# Fitting a nanobody to the copper chaperone CopZ

Our nanobody covers a surface made of two helices, a loop and a neighboring strand. That surface belongs to CopZ, a copper chaperone from Bacillota.

Here is the target: MEKQTFIVEGMSCNHCKNAVETAVGALPGVKTAEVDLAAKQLTVEFDASILSIARIKSAIEEQGYDVA

And here is our starting binder: EVQLVESGGGLVQAGGSLRLFCAASGFTVSDYLMAWLRQAPGKRREWVALIDDDGEINYAKSVKDRFTISRDNAKNTVSLQMNSLKPEDTAIYFCAKRSYDGGFPGLSWGQGTQVTVSS

Backbone model:
């Protein structure tokens, strides 16, 4: 299991938090996904042998947000 | 013990409607974020609708205005009304609950129910 924090631009509300956490949480290999709206951060615990950082970034961007 | 059992799937023609149900046991659905996920053959599992513990509802862009999520707290169920169905809506649909492990949220889901939309 790896733990990675992403800086996610454009998240400003609980709607954004729910969408990002659910989209990332649905990916195979994700154990937890938590958004901190104040910090504009997503922290993901995942199995790096089956899920890449690039795929996680892609899932966030598909929700309409930019990853730094 | 937490259990999620999906039902209501089936074969429907394009433009038709279908209602899915999720029976939950071992927890109260109104205390958690609940979601409907789907997975089409050869595609990643994606969320389509959610309702959180404050009652806020959100839909994926691809299903907005066609799908409606609701919950029945008296029956401890969550349902998904699917209207104007398209062949691309064909998938296994899963009822999901937000779970916590060490204080960090994740998702758990049931076995799923198959929805097939023919043209």
């Amino acid at each position: 299991m790896e733990k990675q924090t992403f800086i996610v631009e454009g998240m400003s509300c609980n709607h954004c938090k729910n969408a990002v956490e659910t989209a990332v949480g649905a990916l195979p290999g994700v154990k937890t996904a938590e958004v901190d709206l104040a910090a504009k951060q997503l922290t993901v615990e995942f199995d790096a042998s089956i899920l890449s950082i690039a795929r996680i970034k892609s899932a966030i961007e598909e929700q309409g947000y930019d990853v730094a | 013990e937490v259990q999620l059992v999906e039902s209501g799937g089936g074969l429907v023609q394009a433009g038709g409607s279908l209602r899915l149900f999720c029976a939950a046991s071992g927890f109260t659905v109104s205390d958690y974020l609940m979601a409907w996920l789907r997975q089409a053959p050869g595609k990643r599992r994606e969320w389509v609708a959610l309702i959180d513990d404050d009652g806020e509802i959100n839909y994926a862009k691809s299903v907005k205005d066609r799908f409606t999520i609701s919950r029945d707290n008296a029956k401890n169920t969550v349902s998904l009304q699917m209207n104007s169905l398209k062949p691309e809506d064909t998938a296994i649909y899963f009822c999901a609950k937000r779970s916590y492990d060490g204080g960090f949220p994740g998702l758990s889901w049931g076995q799923g129910t198959q929805v097939t939309v023919s043209s």

Every structure and binding outcome we meet is computed, and none is measured. Residues are numbered sequentially along each chain, without an antibody numbering scheme. Each step changes the parent sequence, meaning the best design so far.

## 1. G106R

We begin in CDR3, where Gly106 just grazes target Lys31 and Thr32. G106R, compared with the parent sequence, is predicted to enhance affinity greatly. The arginine rests against target Lys31, replacing binder Asp101 in that packing role, and binder Pro105 gains packing on target Ala33. The loop probably sits more snugly along the strand. We keep it.

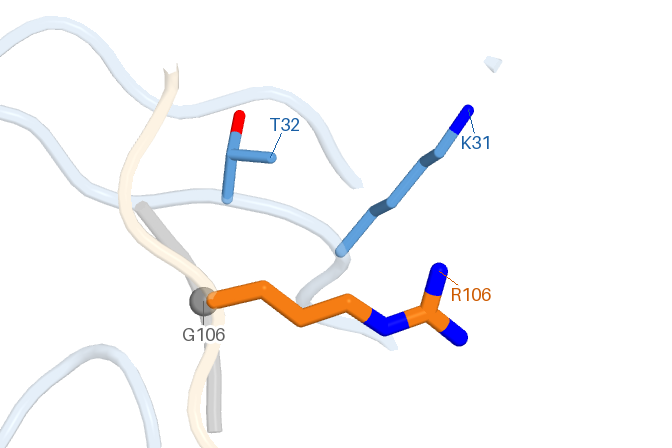
G106R beside target Lys31 and Thr32, with the old side chain gray, the new one orange and target residues blue. In every panel, a dashed line is a polar contact in that particular model; the description keeps to bonds found in a majority of the models.

## 2. N58T and G103E

In CDR2, Asn58 hydrogen-bonds to and rests against target His15, while Gly103 in CDR3 brushes target Glu34. With N58T and G103E, the modelled binder grips worse. Both new residues only skim those partners. The lost bond or the meeting of two acids could be responsible, and we drop the pair.

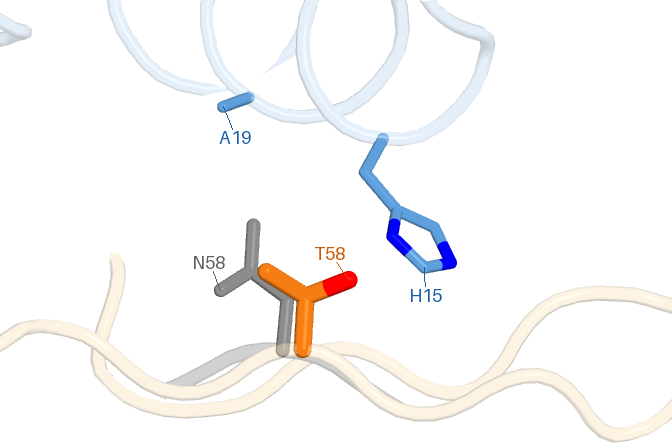
N58T beside target His15 and Ala19.

## 3. N58D

Now we change only Asn58, the partner of target His15. Taken on its own, N58D appears roughly binding-neutral in the prediction. Aspartate scarcely reaches that histidine, binder Arg44 loses a hydrogen bond to target Ser58, and binder Trp47 loses packing on target Gln63. These contacts seem dispensable here, but the parent sequence stands.

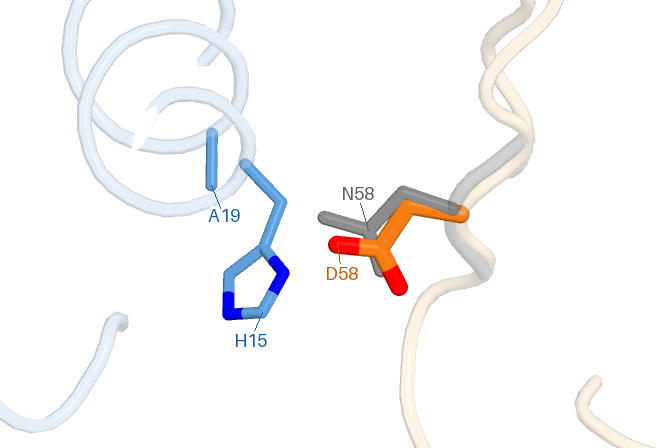
N58D beside target His15 and Ala19.

## 4. R98Y

Arg98 in CDR3 hydrogen-bonds to target Asn18 and forms a salt bridge with target Glu21. The R98Y variant is expected to lose a great deal of affinity. It has no reliable bound arrangement, plausibly because a neutral ring cannot replace the charge pair. Arginine stays.

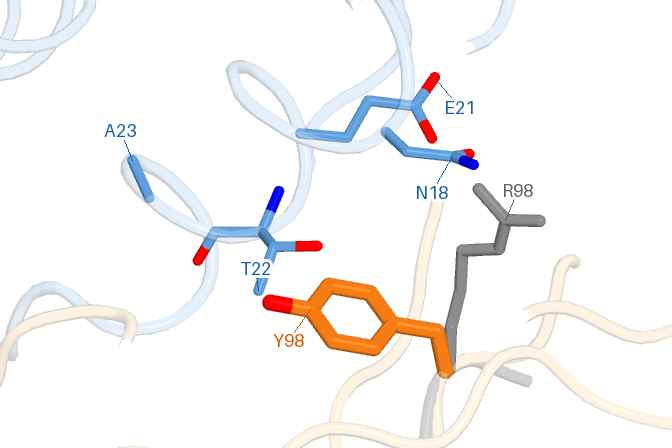
R98Y laid onto the parent's pose, with target Asn18, Glu21, Thr22 and Ala23.

## 5. L50V

Leu50 in CDR2 lies against target Asn18. L50V is predicted to reduce affinity sharply. The complex is too uncertain to read contacts from, though valine may simply be too short to reach the helix. We discard it.

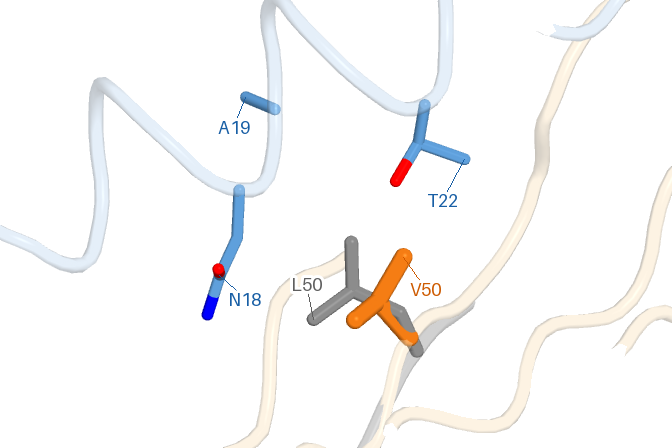
L50V beside target Asn18, Ala19 and Thr22.

## 6. L50I

Next we move the branch of that same leucine over target Asn18. With L50I, the modelled binder grips better. Isoleucine holds that contact and adds target Thr22, suggesting that the same volume now fits the helix more closely. We carry it forward.

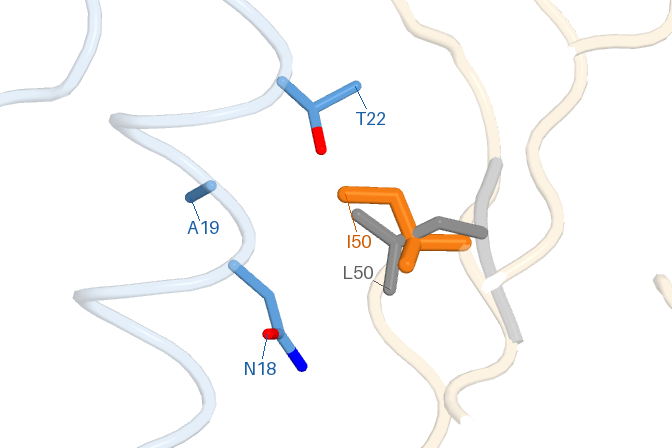
L50I beside target Asn18, Ala19 and Thr22.

## 7. I50T and P105I

Ile50 covers target Asn18 and Thr22. Pro105 in CDR3 lies along target Ala33 and Glu34, with a backbone-to-backbone hydrogen bond to the alanine. Together, I50T and P105I appear to disfavor computed binding strongly. No dependable pose emerges. Lost nonpolar bulk and a looser loop are both candidate causes, and we keep neither substitution.

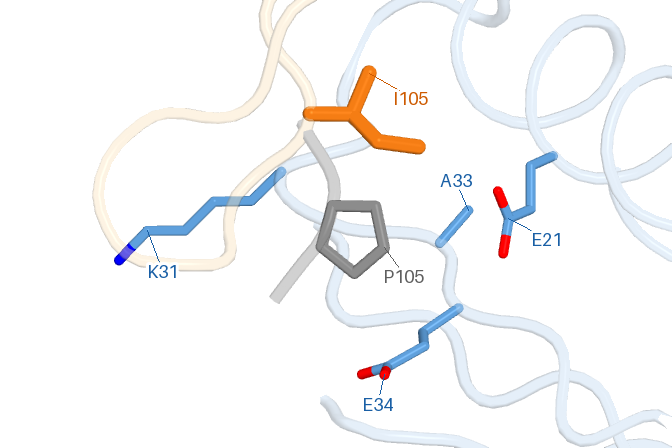
P105I beside target Glu21, Lys31, Ala33 and Glu34.

## 8. E56D and R106L

Glu56 in CDR2 hydrogen-bonds to target Asn14, and Arg106 leans on target Lys31. The E56D, R106L variant is expected to lose affinity. Asp56 shifts to target His15 and Leu106 to target Thr32, while binder Arg45 loses its bond to the backbone of target Ala26. Shorter reach at either position may be the cause, and the pair is dropped.

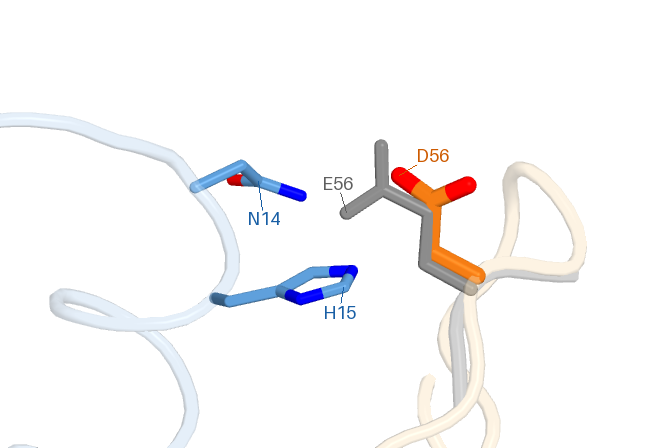
E56D beside target Asn14 and His15.

## 9. R106Q

Here we alter only the arginine against target Lys31. R106Q is predicted to reduce affinity. Glutamine merely brushes target Lys31 and Thr32, and binder Pro105 loses its packing on target Ala33. Arginine apparently helps seat its neighbor, and it stays.

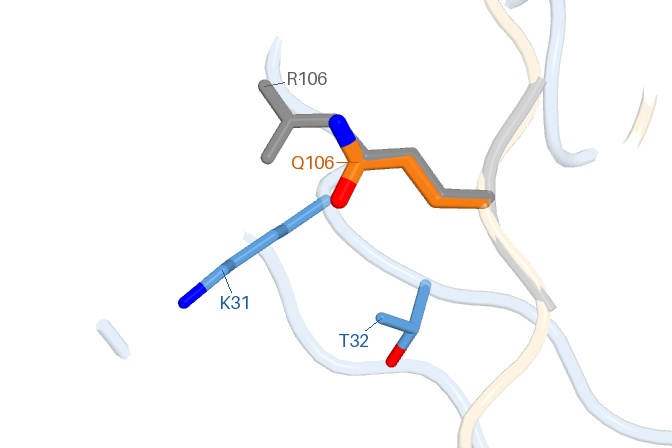
R106Q beside target Lys31 and Thr32.

## 10. I50H

We return to Ile50, over target Asn18 and Thr22. With I50H, the modelled binder grips far worse and cannot be placed with confidence. A flat, polar ring probably fits this space poorly, so we retain isoleucine.

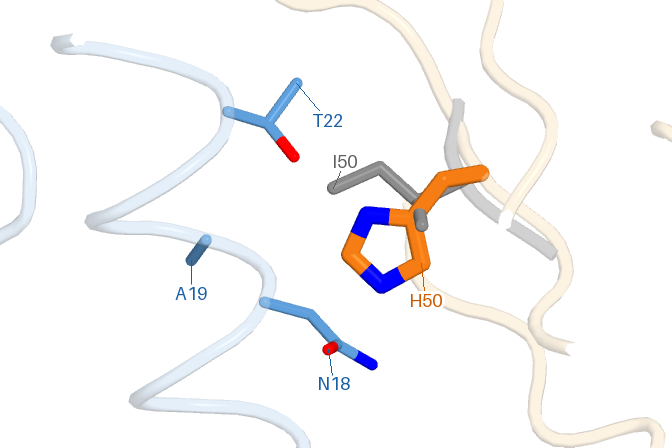
I50H laid onto the parent's pose, with target Asn18, Ala19 and Thr22.

## 11. L33T

Leu33 in CDR1 also presses on target Asn18. On its own, L33T appears to disfavor predicted binding strongly. Threonine hardly reaches the asparagine, binder Glu56 loses its bond to target Asn14, and binder Pro105 its packing on target Ala33. The smaller side chain may unsettle the wider interface, and we discard it.

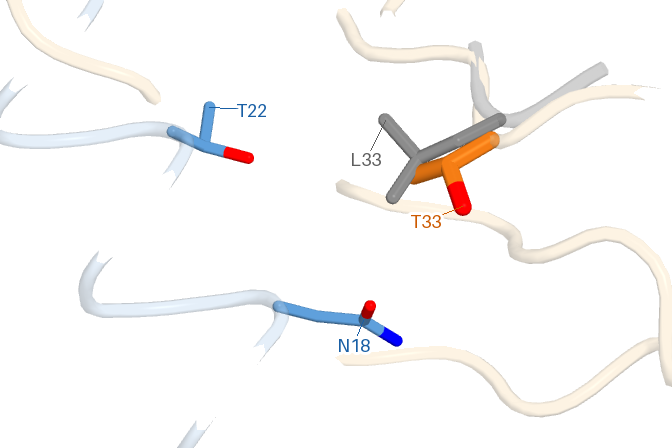
L33T beside target Asn18 and Thr22.

## 12. L33F

Suppose that leucine on target Asn18 becomes aromatic. The L33F variant is expected to lose affinity. Yet phenylalanine preserves the contact, and binder Arg45 gains packing on target Ala26. The contacts do not explain this result. Leucine stays.

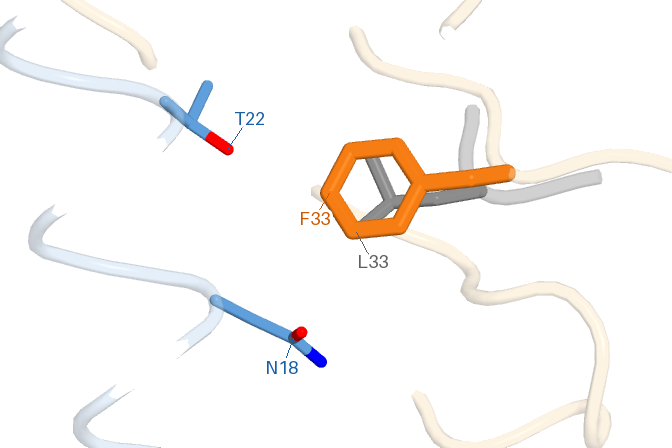
L33F beside target Asn18 and Thr22.

## 13. I50F

Now phenylalanine replaces Ile50 against target Asn18 and Thr22. I50F is predicted to reduce affinity greatly. The ring meets target Asn18 and Ala19, but binder Asp52 and Glu56 lose hydrogen bonds to target Asn14, as does binder Asn58 to the backbone of target His15. Its bulk likely displaces CDR2, and we reject it.

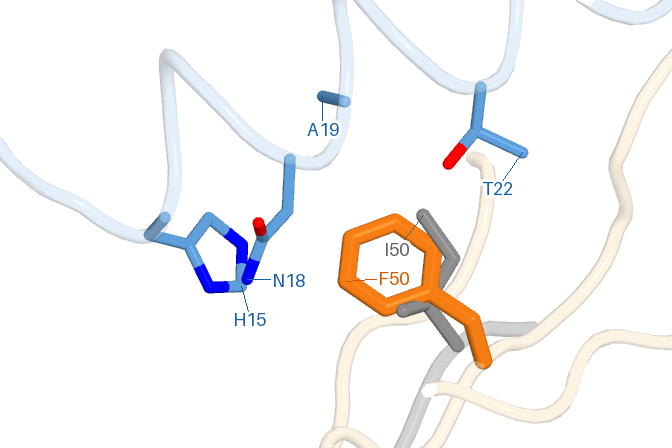
I50F beside target His15, Asn18, Ala19 and Thr22.

## 14. G103L and R106K

Gly103 skims target Glu34, and Arg106 rests on target Lys31. With G103L and R106K, the modelled binder grips far worse. Leu103 finds no steady partner, and Lys106 moves to target Thr32. Binder Arg45 loses its bond to target Ala26, and binder Pro105 its packing on target Ala33. Positive charge alone may not suffice at 106, though either substitution could contribute. Both go.

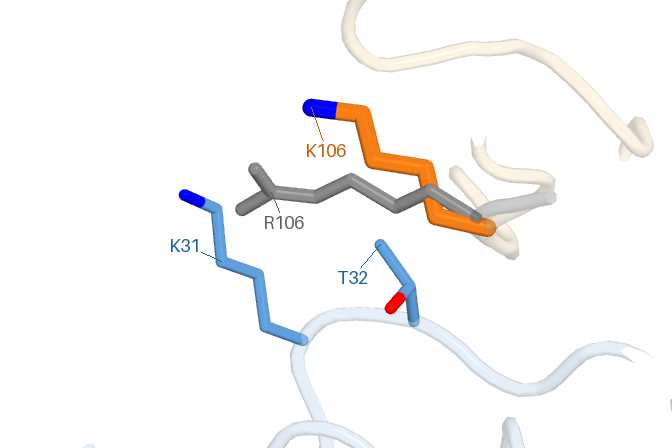
R106K beside target Lys31 and Thr32.

## 15. P105L

This time only Pro105 changes, where it lies along target Ala33 and Glu34. By itself, P105L appears to disfavor computed binding. Leucine keeps the backbone bond and the glutamate contact but loses packing on the alanine, while binder Phe104 gains contact with target Glu34. Proline's compact ring probably suits the strand better, and it remains.

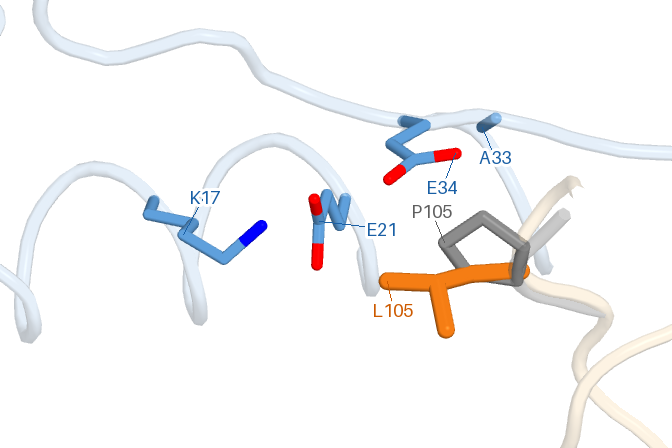
P105L beside target Lys17, Glu21, Ala33 and Glu34.

## 16. R98H

In the present parent sequence, Arg98 pairs with target Glu21 while sitting near the like charge of target Lys17. The R98H variant is expected to lose affinity. Histidine only grazes target Glu21 and Thr22, presumably too short and too weakly charged for the salt bridge. We keep arginine.

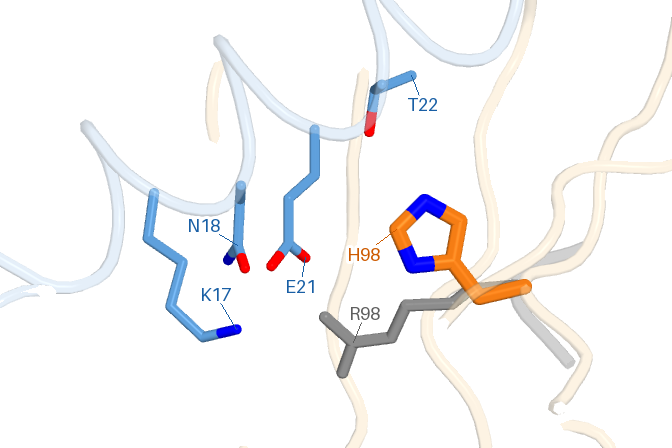
R98H beside target Lys17, Asn18, Glu21 and Thr22.

## 17. N58D and F104K

Asn58 bonds to the backbone of target His15, and Phe104 in CDR3 lies on target Thr32. N58D with F104K is predicted to enhance affinity. Lys104 preserves the threonine contact and adds a salt bridge to target Glu34. Asp58 hardly meets the histidine, binder Arg44 loses packing on target Arg55, and binder Glu56 its bond to target Asn14. Since N58D was about neutral in an earlier parent sequence, the new charge pair is the likelier source of the gain. We carry both forward.

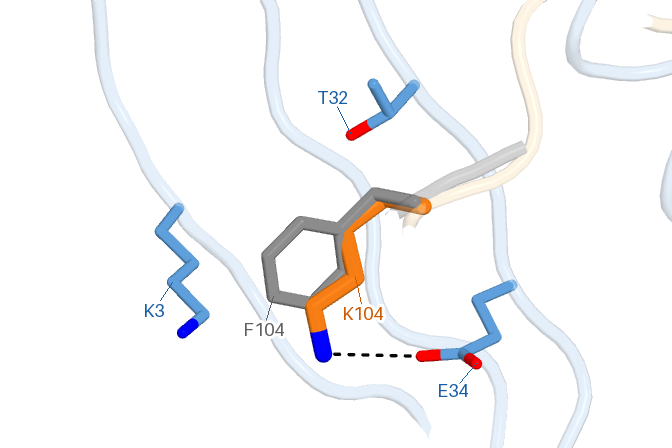
F104K beside target Lys3, Thr32 and Glu34.

## 18. I50L

Ile50 still spans target Asn18 and Thr22, and we now restore the original leucine. With I50L, the modelled binder grips worse. The threonine contact disappears, supporting our reading that branch position matters. Isoleucine stays.

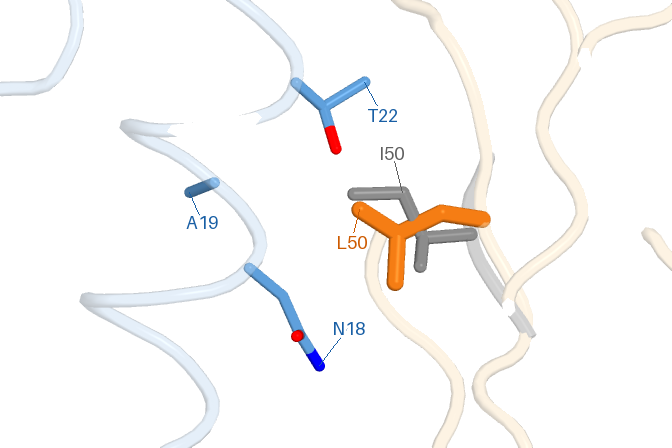
I50L beside target Asn18, Ala19 and Thr22.

## 19. G103L

Gly103 makes only glancing contact with target Glu34. Taken alone, G103L appears to disfavor predicted binding. Leucine's contact is just as faint, so the contacts offer no explanation; perhaps the loop needs glycine's backbone freedom. We leave it unchanged.

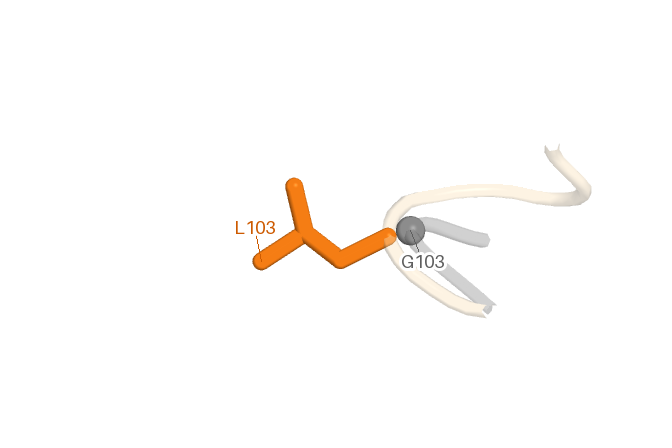
G103L, with no target residue close enough to be drawn.

## What CopZ wants from a binder

Our best design comes from step 17. It carries L50I, N58D, F104K and G106R, has a confidently modelled interface, and is predicted to bind far better than the start.

Here is its sequence: EVQLVESGGGLVQAGGSLRLFCAASGFTVSDYLMAWLRQAPGKRREWVAIIDDDGEIDYAKSVKDRFTISRDNAKNTVSLQMNSLKPEDTAIYFCAKRSYDGGKPRLSWGQGTQVTVSS

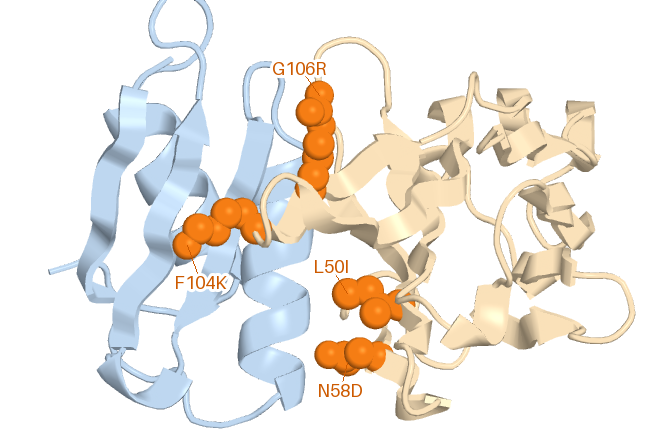
The final complex, with the target pale blue, the binder pale orange and side chains that differ from the start as orange spheres.

On the helical surface, the predictions favor medium-sized aliphatic side chains around target Asn18: leucine at binder position 33 and isoleucine at 50, which also reaches target Thr22. They favor arginine at 98, opposite target Glu21. Binder Asp52 adds hydrogen bonds, and binder Trp47 and Leu107 add packing, although no step tests them.

Along the strand, they favor binder Pro105 against target Ala33, Arg106 against target Lys31, and probably Lys104 paired with target Glu34. Glycine is preferred at binder position 103, while 58 accepts asparagine or aspartate.

The predictions argue against smaller or aromatic side chains at 33 and 50, against giving up the salt bridge at 98, and against shortening Arg106. This surface seems to reward exact shape and well-placed charge more than added bulk.